The target was the putative ribosomal N-acetyltransferase YdaF from Bacillaceae.

Target sequence: MNNNPFSPFPVLKTDRLILRNVEKTDLQDIFDYASDLNLTTYLTWRAHQTLADTEGFIEFILASNKRHMGATWVIVWKENNRVIGTIDLSWNQKHYSAELAYALSRKYWRKGIGTEAVQEIVRFGFEEVKLERIHARCHPKNEASYKLMEKTGMIYEGTLRKSMRRKGKQEDIKIYSILKSEFEG

Starting minibinder sequence: MTFKELVDQLAEDLYEDRTSDEDFRRELYQLFAELTKTYDPGSPEYEEQENRLIDLYEAFRDDSGFPGLLF

Co-folded model of the target and the binder:
């Protein structure tokens, strides 16, 4: 029997969250946080300016999730059933490693919600996808992001100096990672 | 320009290094929004153009060494 963890698309659940595939009816919820200029200050994408920007993003996620080269989940807050963020795991199957990325509505920061979502995706990556390594990158000034990485057990690997062109500037990038052996203990 | 010509232009901009990462993402998402308005879902034309767009994203991701969607 072929046990593909992406067929059907995995719905993951935590105490407070549901992680699921995006739906077209998520449009307004996603636009509300994706249009926040303060959310995108240190990210590699621009805040969405119109609902059409978000429609395209949703259609992209739906198409890319069919390819099984990674997965993007929306983060649903169980209490009000609203989409409050997105979390992505992009992998290269040849090397059993993946990159984690996420965005969370600023209204839901500093409540342990980001940590809760990342921990479940890390579990899924090691237990279901059978990865050996998961890493994440962030801007050196994005303290919220690298503090979250540390809280989820990721270890600082280094700073790649002037390694990325972002919004017209050559910038340093911090890298954190967690290994399967560290997850299992 | 036709939908196919717009996809050709995006591919050229990527391969000739004429687009920033931010502009590429925005233009790619715009074409995904237009895809559903231009072709019937499930038609051969829809699937062909959808695959072209995803192939461009994969080339963009591999070429840039760029993190996932939301970094």

All structures and binding changes described here were computed, and none was measured in the lab.

## Variant 1: A33H

Modeling suggested that, with A33H, the binder retained its affinity for the target. Ala33, in the binder's second helix, had only grazed the target's Ala52 and Gly56. Histidine reached further, resting against the target's Ala52 and Glu55 and hydrogen bonding to the latter. These contacts brought no clear benefit, and the starting design remained the best so far.

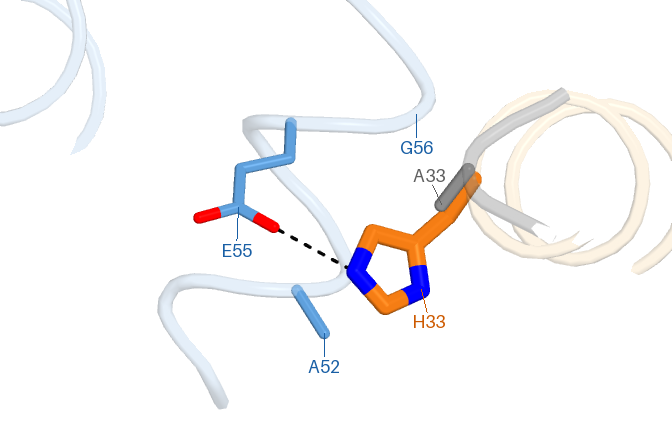
A33H near the target's Ala52, Glu55 and Gly56, with the old side chain gray, the new one orange and target residues blue. Here and below, any dashes link polar atoms that lie close in one sampled model; the text goes by what most predictions agree on, which may be fewer bonds.

## Variant 2: R61N

R61N was expected to weaken binding. Arg61, in the binder's third helix, had lightly touched the target's Met69, Ser90 and Trp91, whereas the shorter asparagine made no lasting contact. The binder's terminal Phe71 also shifted from the target's Arg137 and Cys138 toward Trp45. Arginine's reach may have mattered more than its light contacts implied, and it was kept.

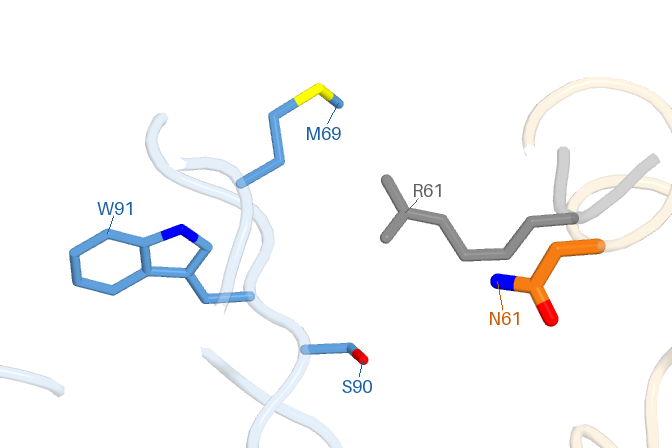
R61N beside the target's Met69, Ser90 and Trp91.

## Variant 3: A33S

Carrying A33S, the binder was predicted to bind about as well as the best design so far. The serine hydroxyl hydrogen bonded to the target's Glu55, as histidine had. Since neither donor helped, the bond probably did little more than replace one with water. Alanine stayed.

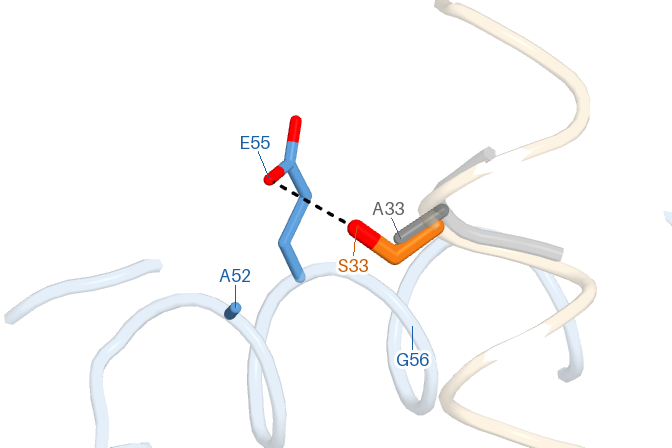
A33S with the target's Ala52, Glu55 and Gly56.

## Variant 4: Y57M

When the binder took on Y57M, its predicted engagement with the target was impaired. Both side chains lay against the target's Phe60 from the third helix. With methionine, however, the binder's Leu28 lost the target's Phe60 and its Phe32 lost the target's Ala63, despite new contacts elsewhere. The rigid tyrosine ring may have organized this hydrophobic cluster better than a flexible chain could, and it was retained.

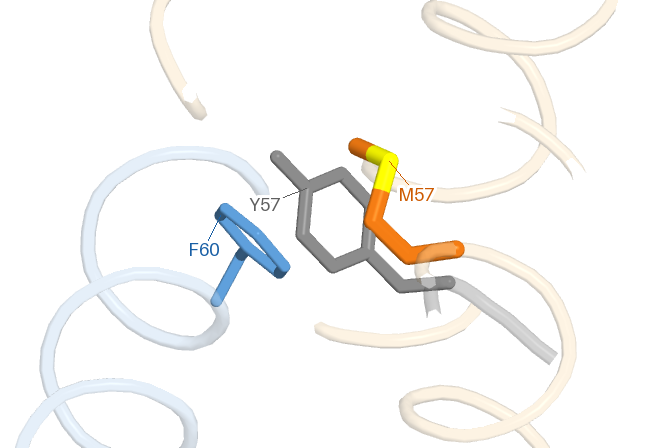
Y57M against the target's Phe60.

## Variant 5: K37N and I54W

For the binder carrying K37N and I54W, modeled association was disfavored relative to the best design so far. In the second helix, asparagine gave up Lys37's faint contact with the target's Glu55. In the third, tryptophan met the same target residues as Ile54: Phe60, Ala63, Ser64 and Arg67. The binder's Leu28, Phe32 and Thr36 each lost packing on that target helix. The bulky indole may have wedged the helices apart, but its effect could not be separated from the loss of lysine. Neither change was kept.

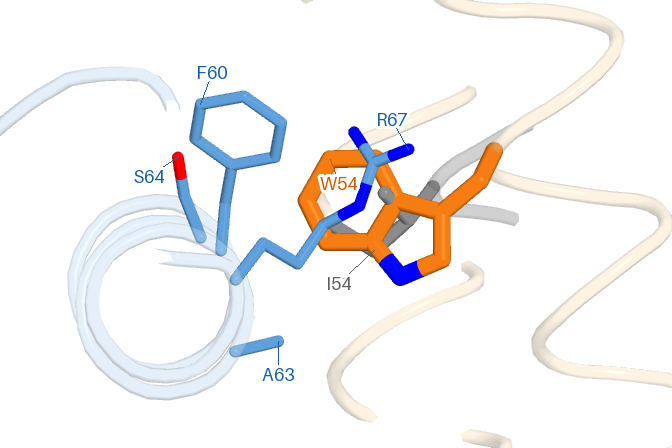
I54W among the target's Phe60, Ala63, Ser64 and Arg67.

## Variant 6: F71H

With F71H, modeling suggested that affinity held steady. Phe71, at the end of the binder's tail, had hydrogen bonded through its backbone to the target's Thr44 and packed against Thr44, Arg137, Cys138, Met164 and Ile173. The more polar histidine settled against the target's Ala101 and Ala103 instead. The tail's tip seemed able to sit in more than one place at little cost. Phenylalanine stayed.

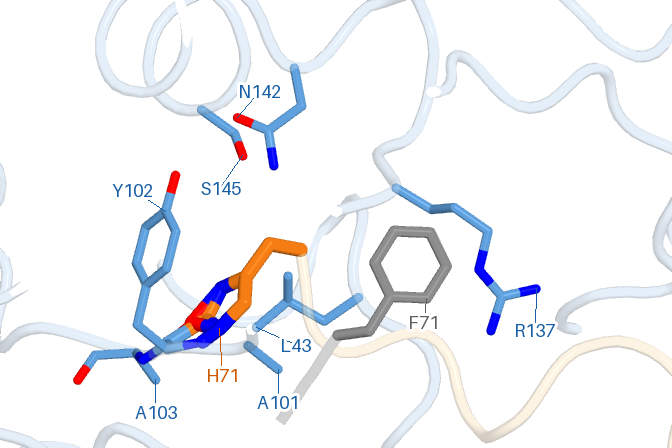
F71H amid the target's Leu43, Ala101, Tyr102, Ala103, Arg137, Asn142 and Ser145.

## Variant 7: N51S and L69I

Together, N51S and L69I were expected to leave binding essentially unchanged. Serine, in the third helix, preserved Asn51's hydrogen bonds to the target's Arg67. In the tail, isoleucine kept Leu69's contacts with the target's Phe57, Phe60 and Asp88 but lost Thr72. Each replacement was chemically close to the original, which likely explained the tolerance. Neither was carried forward.

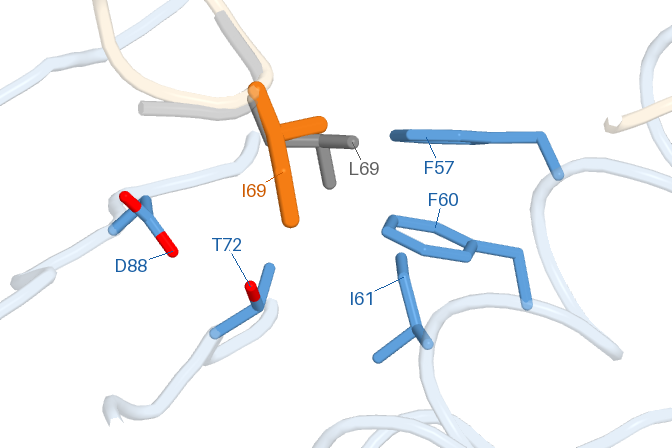
L69I near the target's Phe57, Phe60, Ile61, Thr72 and Asp88.

## Variant 8: E58G

Carrying E58G, the binder was computed to be on a level with the best design so far. Glycine removed the third helix's salt bridge from Glu58 to the target's Arg67 and most of its contact with the target's Met69. The binder's Asp55 still paired with that arginine, perhaps making Glu58 dispensable. The change was not adopted.

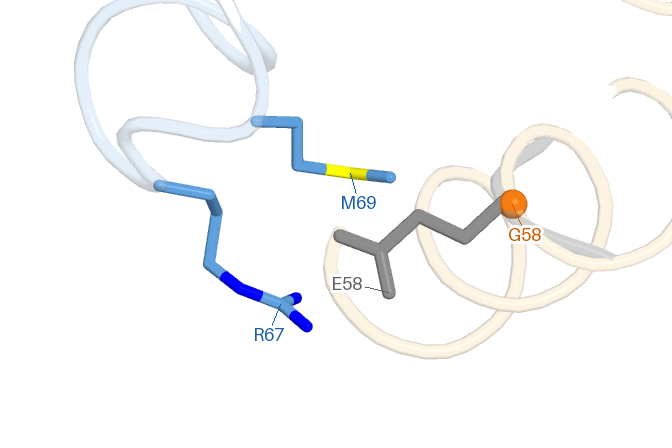
E58G next to the target's Arg67 and Met69.

## Variant 9: P67H

When the binder took on P67H, its modeled engagement was preserved. Pro67, in the tail, had rested on the target's Glu99 and Arg137. Histidine hydrogen bonded to the target's Asp88 and Ser90 and, through its backbone, to Glu99. Meanwhile the binder's Leu70 and Phe71 lost some packing, so gains and losses may have canceled. Proline was kept.

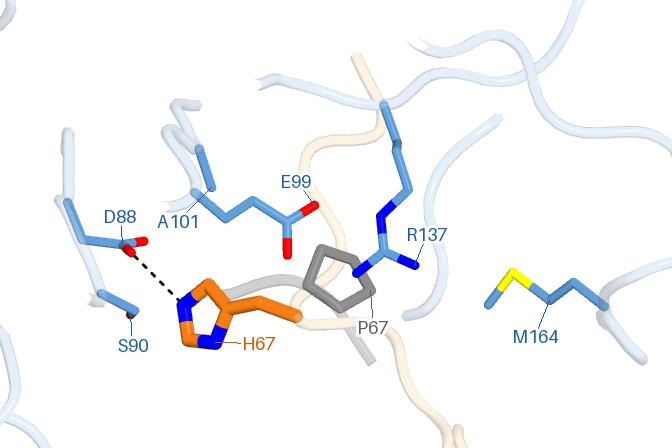
P67H among the target's Asp88, Ser90, Glu99, Ala101, Arg137 and Met164.

## Variant 10: E22Q

For the binder carrying E22Q, predicted association was less favorable than for the best design so far. Glu22, early in the second helix, had lain against the target's Arg46 and Lys167 and hydrogen bonded to the Lys167 backbone. Glutamine touched the target's Thr44 and Arg46 but lost Lys167, and the binder shifted on the target. A negative charge probably helped anchor it between these basic loop residues, and glutamate stayed.

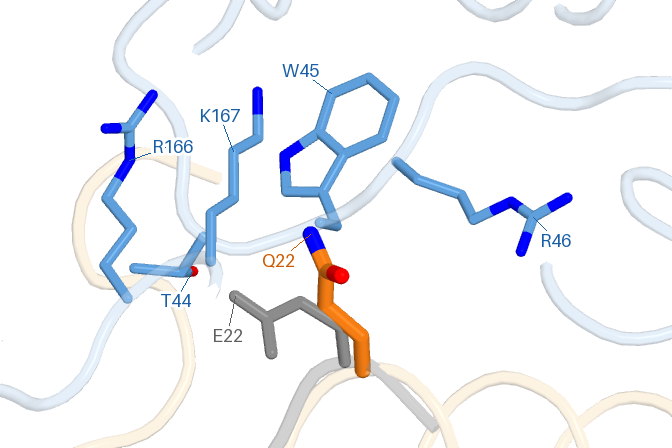
E22Q by the target's Thr44, Trp45, Arg46, Arg166 and Lys167.

## Variant 11: I54M

Modeling suggested that, with I54M, the binder gained affinity. Methionine contacted the same target residues as isoleucine: Phe60, Ala63, Ser64 and Arg67. Nearby, the binder's Tyr57 gained contact with the target's Met69, while its Pro67 lost the target's Glu99. These differences did not clearly explain the gain, though an unbranched, flexible chain may have fitted the helix surface more closely. This became the best design so far.

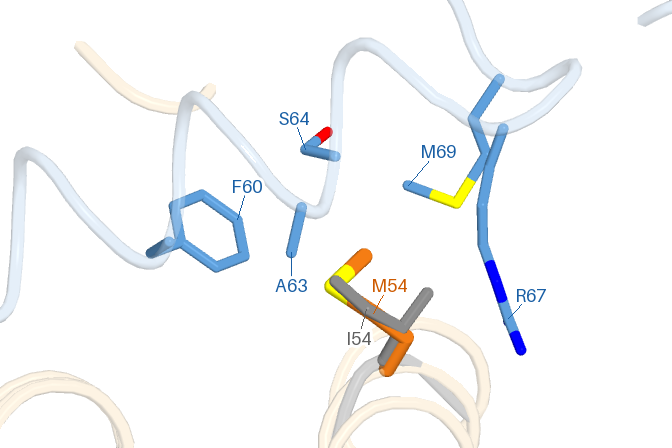
I54M with the target's Phe60, Ala63, Ser64, Arg67 and Met69.

## Variant 12: Y29I and G68V

Added to the Met54 design, Y29I and G68V were expected to strengthen binding. Isoleucine, in the second helix, covered the target's Gly56, Phe57 and Phe60 as tyrosine had, with a smaller, wholly nonpolar side chain. In the tail, valine lost Gly68's backbone hydrogen bond to the target's Glu99 and only brushed Thr44, Asp88, Glu99 and Ala101.

The salt bridge to the target's Arg46 passed from the binder's Asp23 to Glu22, and the binder's Arg25 gained a hydrogen bond to the target's Thr44 backbone. A better-seated helix or a stiffer tail could have contributed, but neither change was tested alone. Both were carried forward.

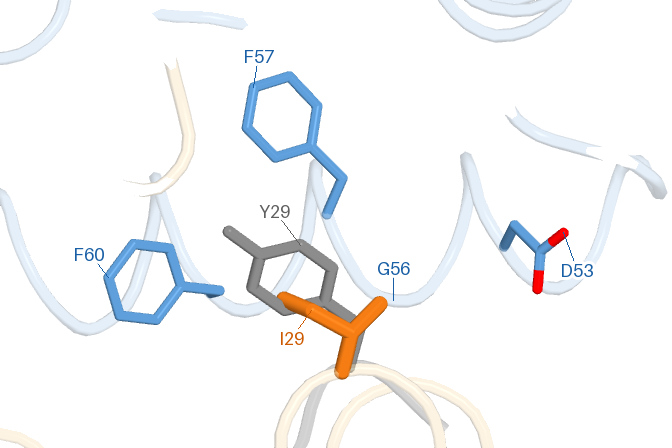
Y29I against the target's Asp53, Gly56, Phe57 and Phe60.

## Variant 13: N51E and M54T

Carrying N51E and M54T, the binder was predicted to be far weaker than the best design so far. Glutamate lost Asn51's hydrogen bonds to the target's Arg67 and hardly reached it, despite the opposite charge. Threonine hydrogen bonded to that arginine but gave up Met54's packing on the target's Phe60 and Ser64. The binder's Leu69 also left that phenylalanine. Weakening neighboring polar and hydrophobic anchors together probably caused the drop, though their shares were unknown. Both changes were discarded.

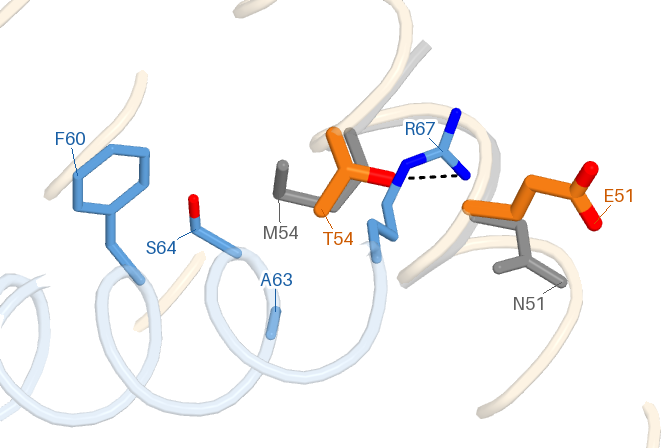
M54T and N51E facing the target's Phe60, Ala63, Ser64 and Arg67.

## Variant 14: R26Q

When the binder took on R26Q, its computed engagement stayed about the same. Arg26, in the second helix, had no consistent target partner, while glutamine hydrogen bonded to the target's Asp53. The binder's Ile29 and Leu69 both lost the target's Phe60, however, perhaps offsetting the new bond. Arginine remained.

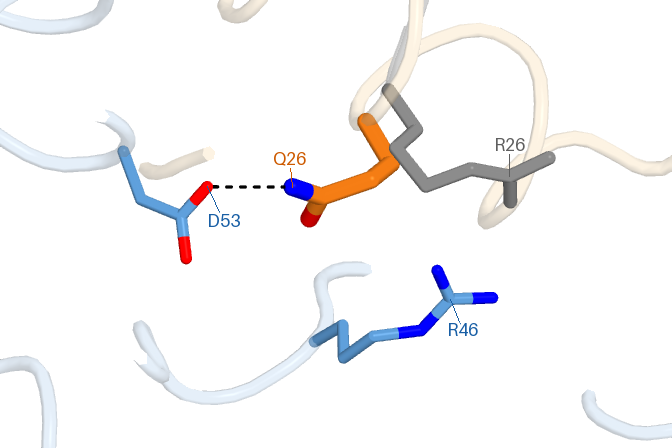
R26Q near the target's Arg46 and Asp53.

## Variant 15: D21N and L70K

For the binder carrying D21N and L70K, modeled association was disfavored relative to the best design so far. Asp21, in the second helix, had made no regular contact, and asparagine merely skimmed the target's Arg165. In the tail, lysine kept the backbone bond to the target's Trp45 and formed a salt bridge with Asp88, but lost Leu70's packing on Phe57 and Thr86. The binder's Gly65 and Phe71 also lost backbone hydrogen bonds, and its Glu22 lost the salt bridge to the target's Arg46. Placing a charge in a partly hydrophobic site was a plausible cause, though D21N could have contributed. Neither change was kept.

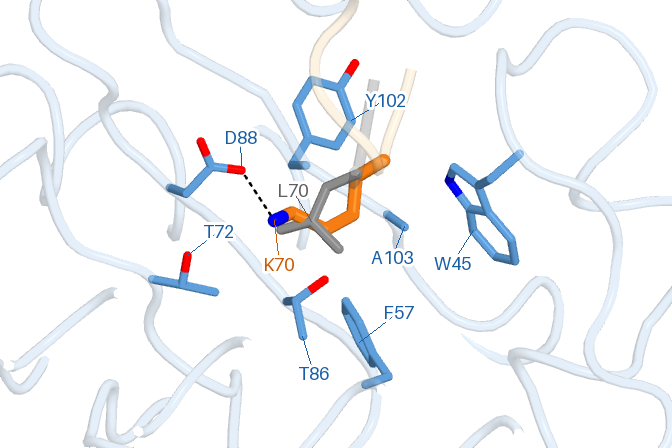
L70K among the target's Trp45, Phe57, Thr72, Thr86, Asp88, Tyr102 and Ala103.

## The resulting design

The best design overall was variant 12, carrying Y29I, I54M and G68V. It was predicted to bind better than the starting design, with a confidently modeled interface.

Final sequence: MTFKELVDQLAEDLYEDRTSDEDFRRELIQLFAELTKTYDPGSPEYEEQENRLMDLYEAFRDDSGFPVLLF

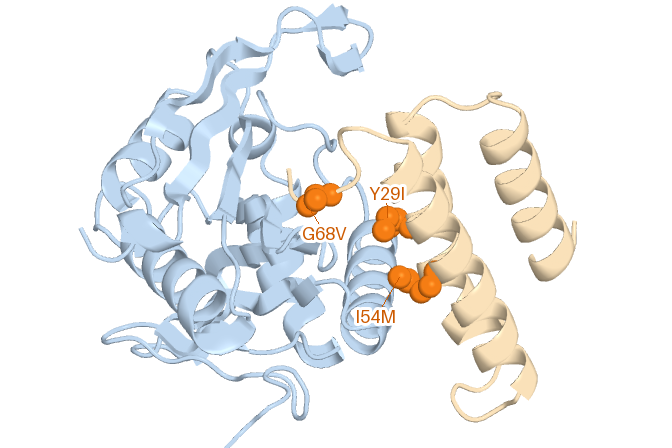
The final complex, with the target pale blue, the binder pale orange and side chains that differ from the start as orange spheres.

## What the predictions favored

The predictions favored hydrophobic cover for the target helix around Phe57, Phe60 and Ala63, supplied by the binder's Leu28, Ile29, Phe32, Met54, Tyr57 and Leu69. Methionine at binder position 54 was the only change shown to help alone, and tyrosine outperformed methionine at 57. Tryptophan and threonine at 54 both appeared in variants predicted to be weaker, each alongside another change.

Around this core, the models favored an acidic binder residue at 22, facing the target's Arg46 and Lys167, and arginine over asparagine at 61. The target's Arg67 was well served by a small, neutral hydrogen-bonding side chain at binder position 51, with Asp55 nearby. In the binder's tail, the preferred design had valine at 68, leucine at 70 and backbone bonds to the target's Thr44, Trp45 and Arg137. Lysine at 70 and glutamate at 51 looked best avoided, though neither was tested alone.

Binder positions 58 and 71 tolerated the replacements tried, and added hydrogen bonds from 26, 33 or 67 brought no clear predicted gain. Overall, the predictions favored refining the hydrophobic fit while preserving the existing polar anchors.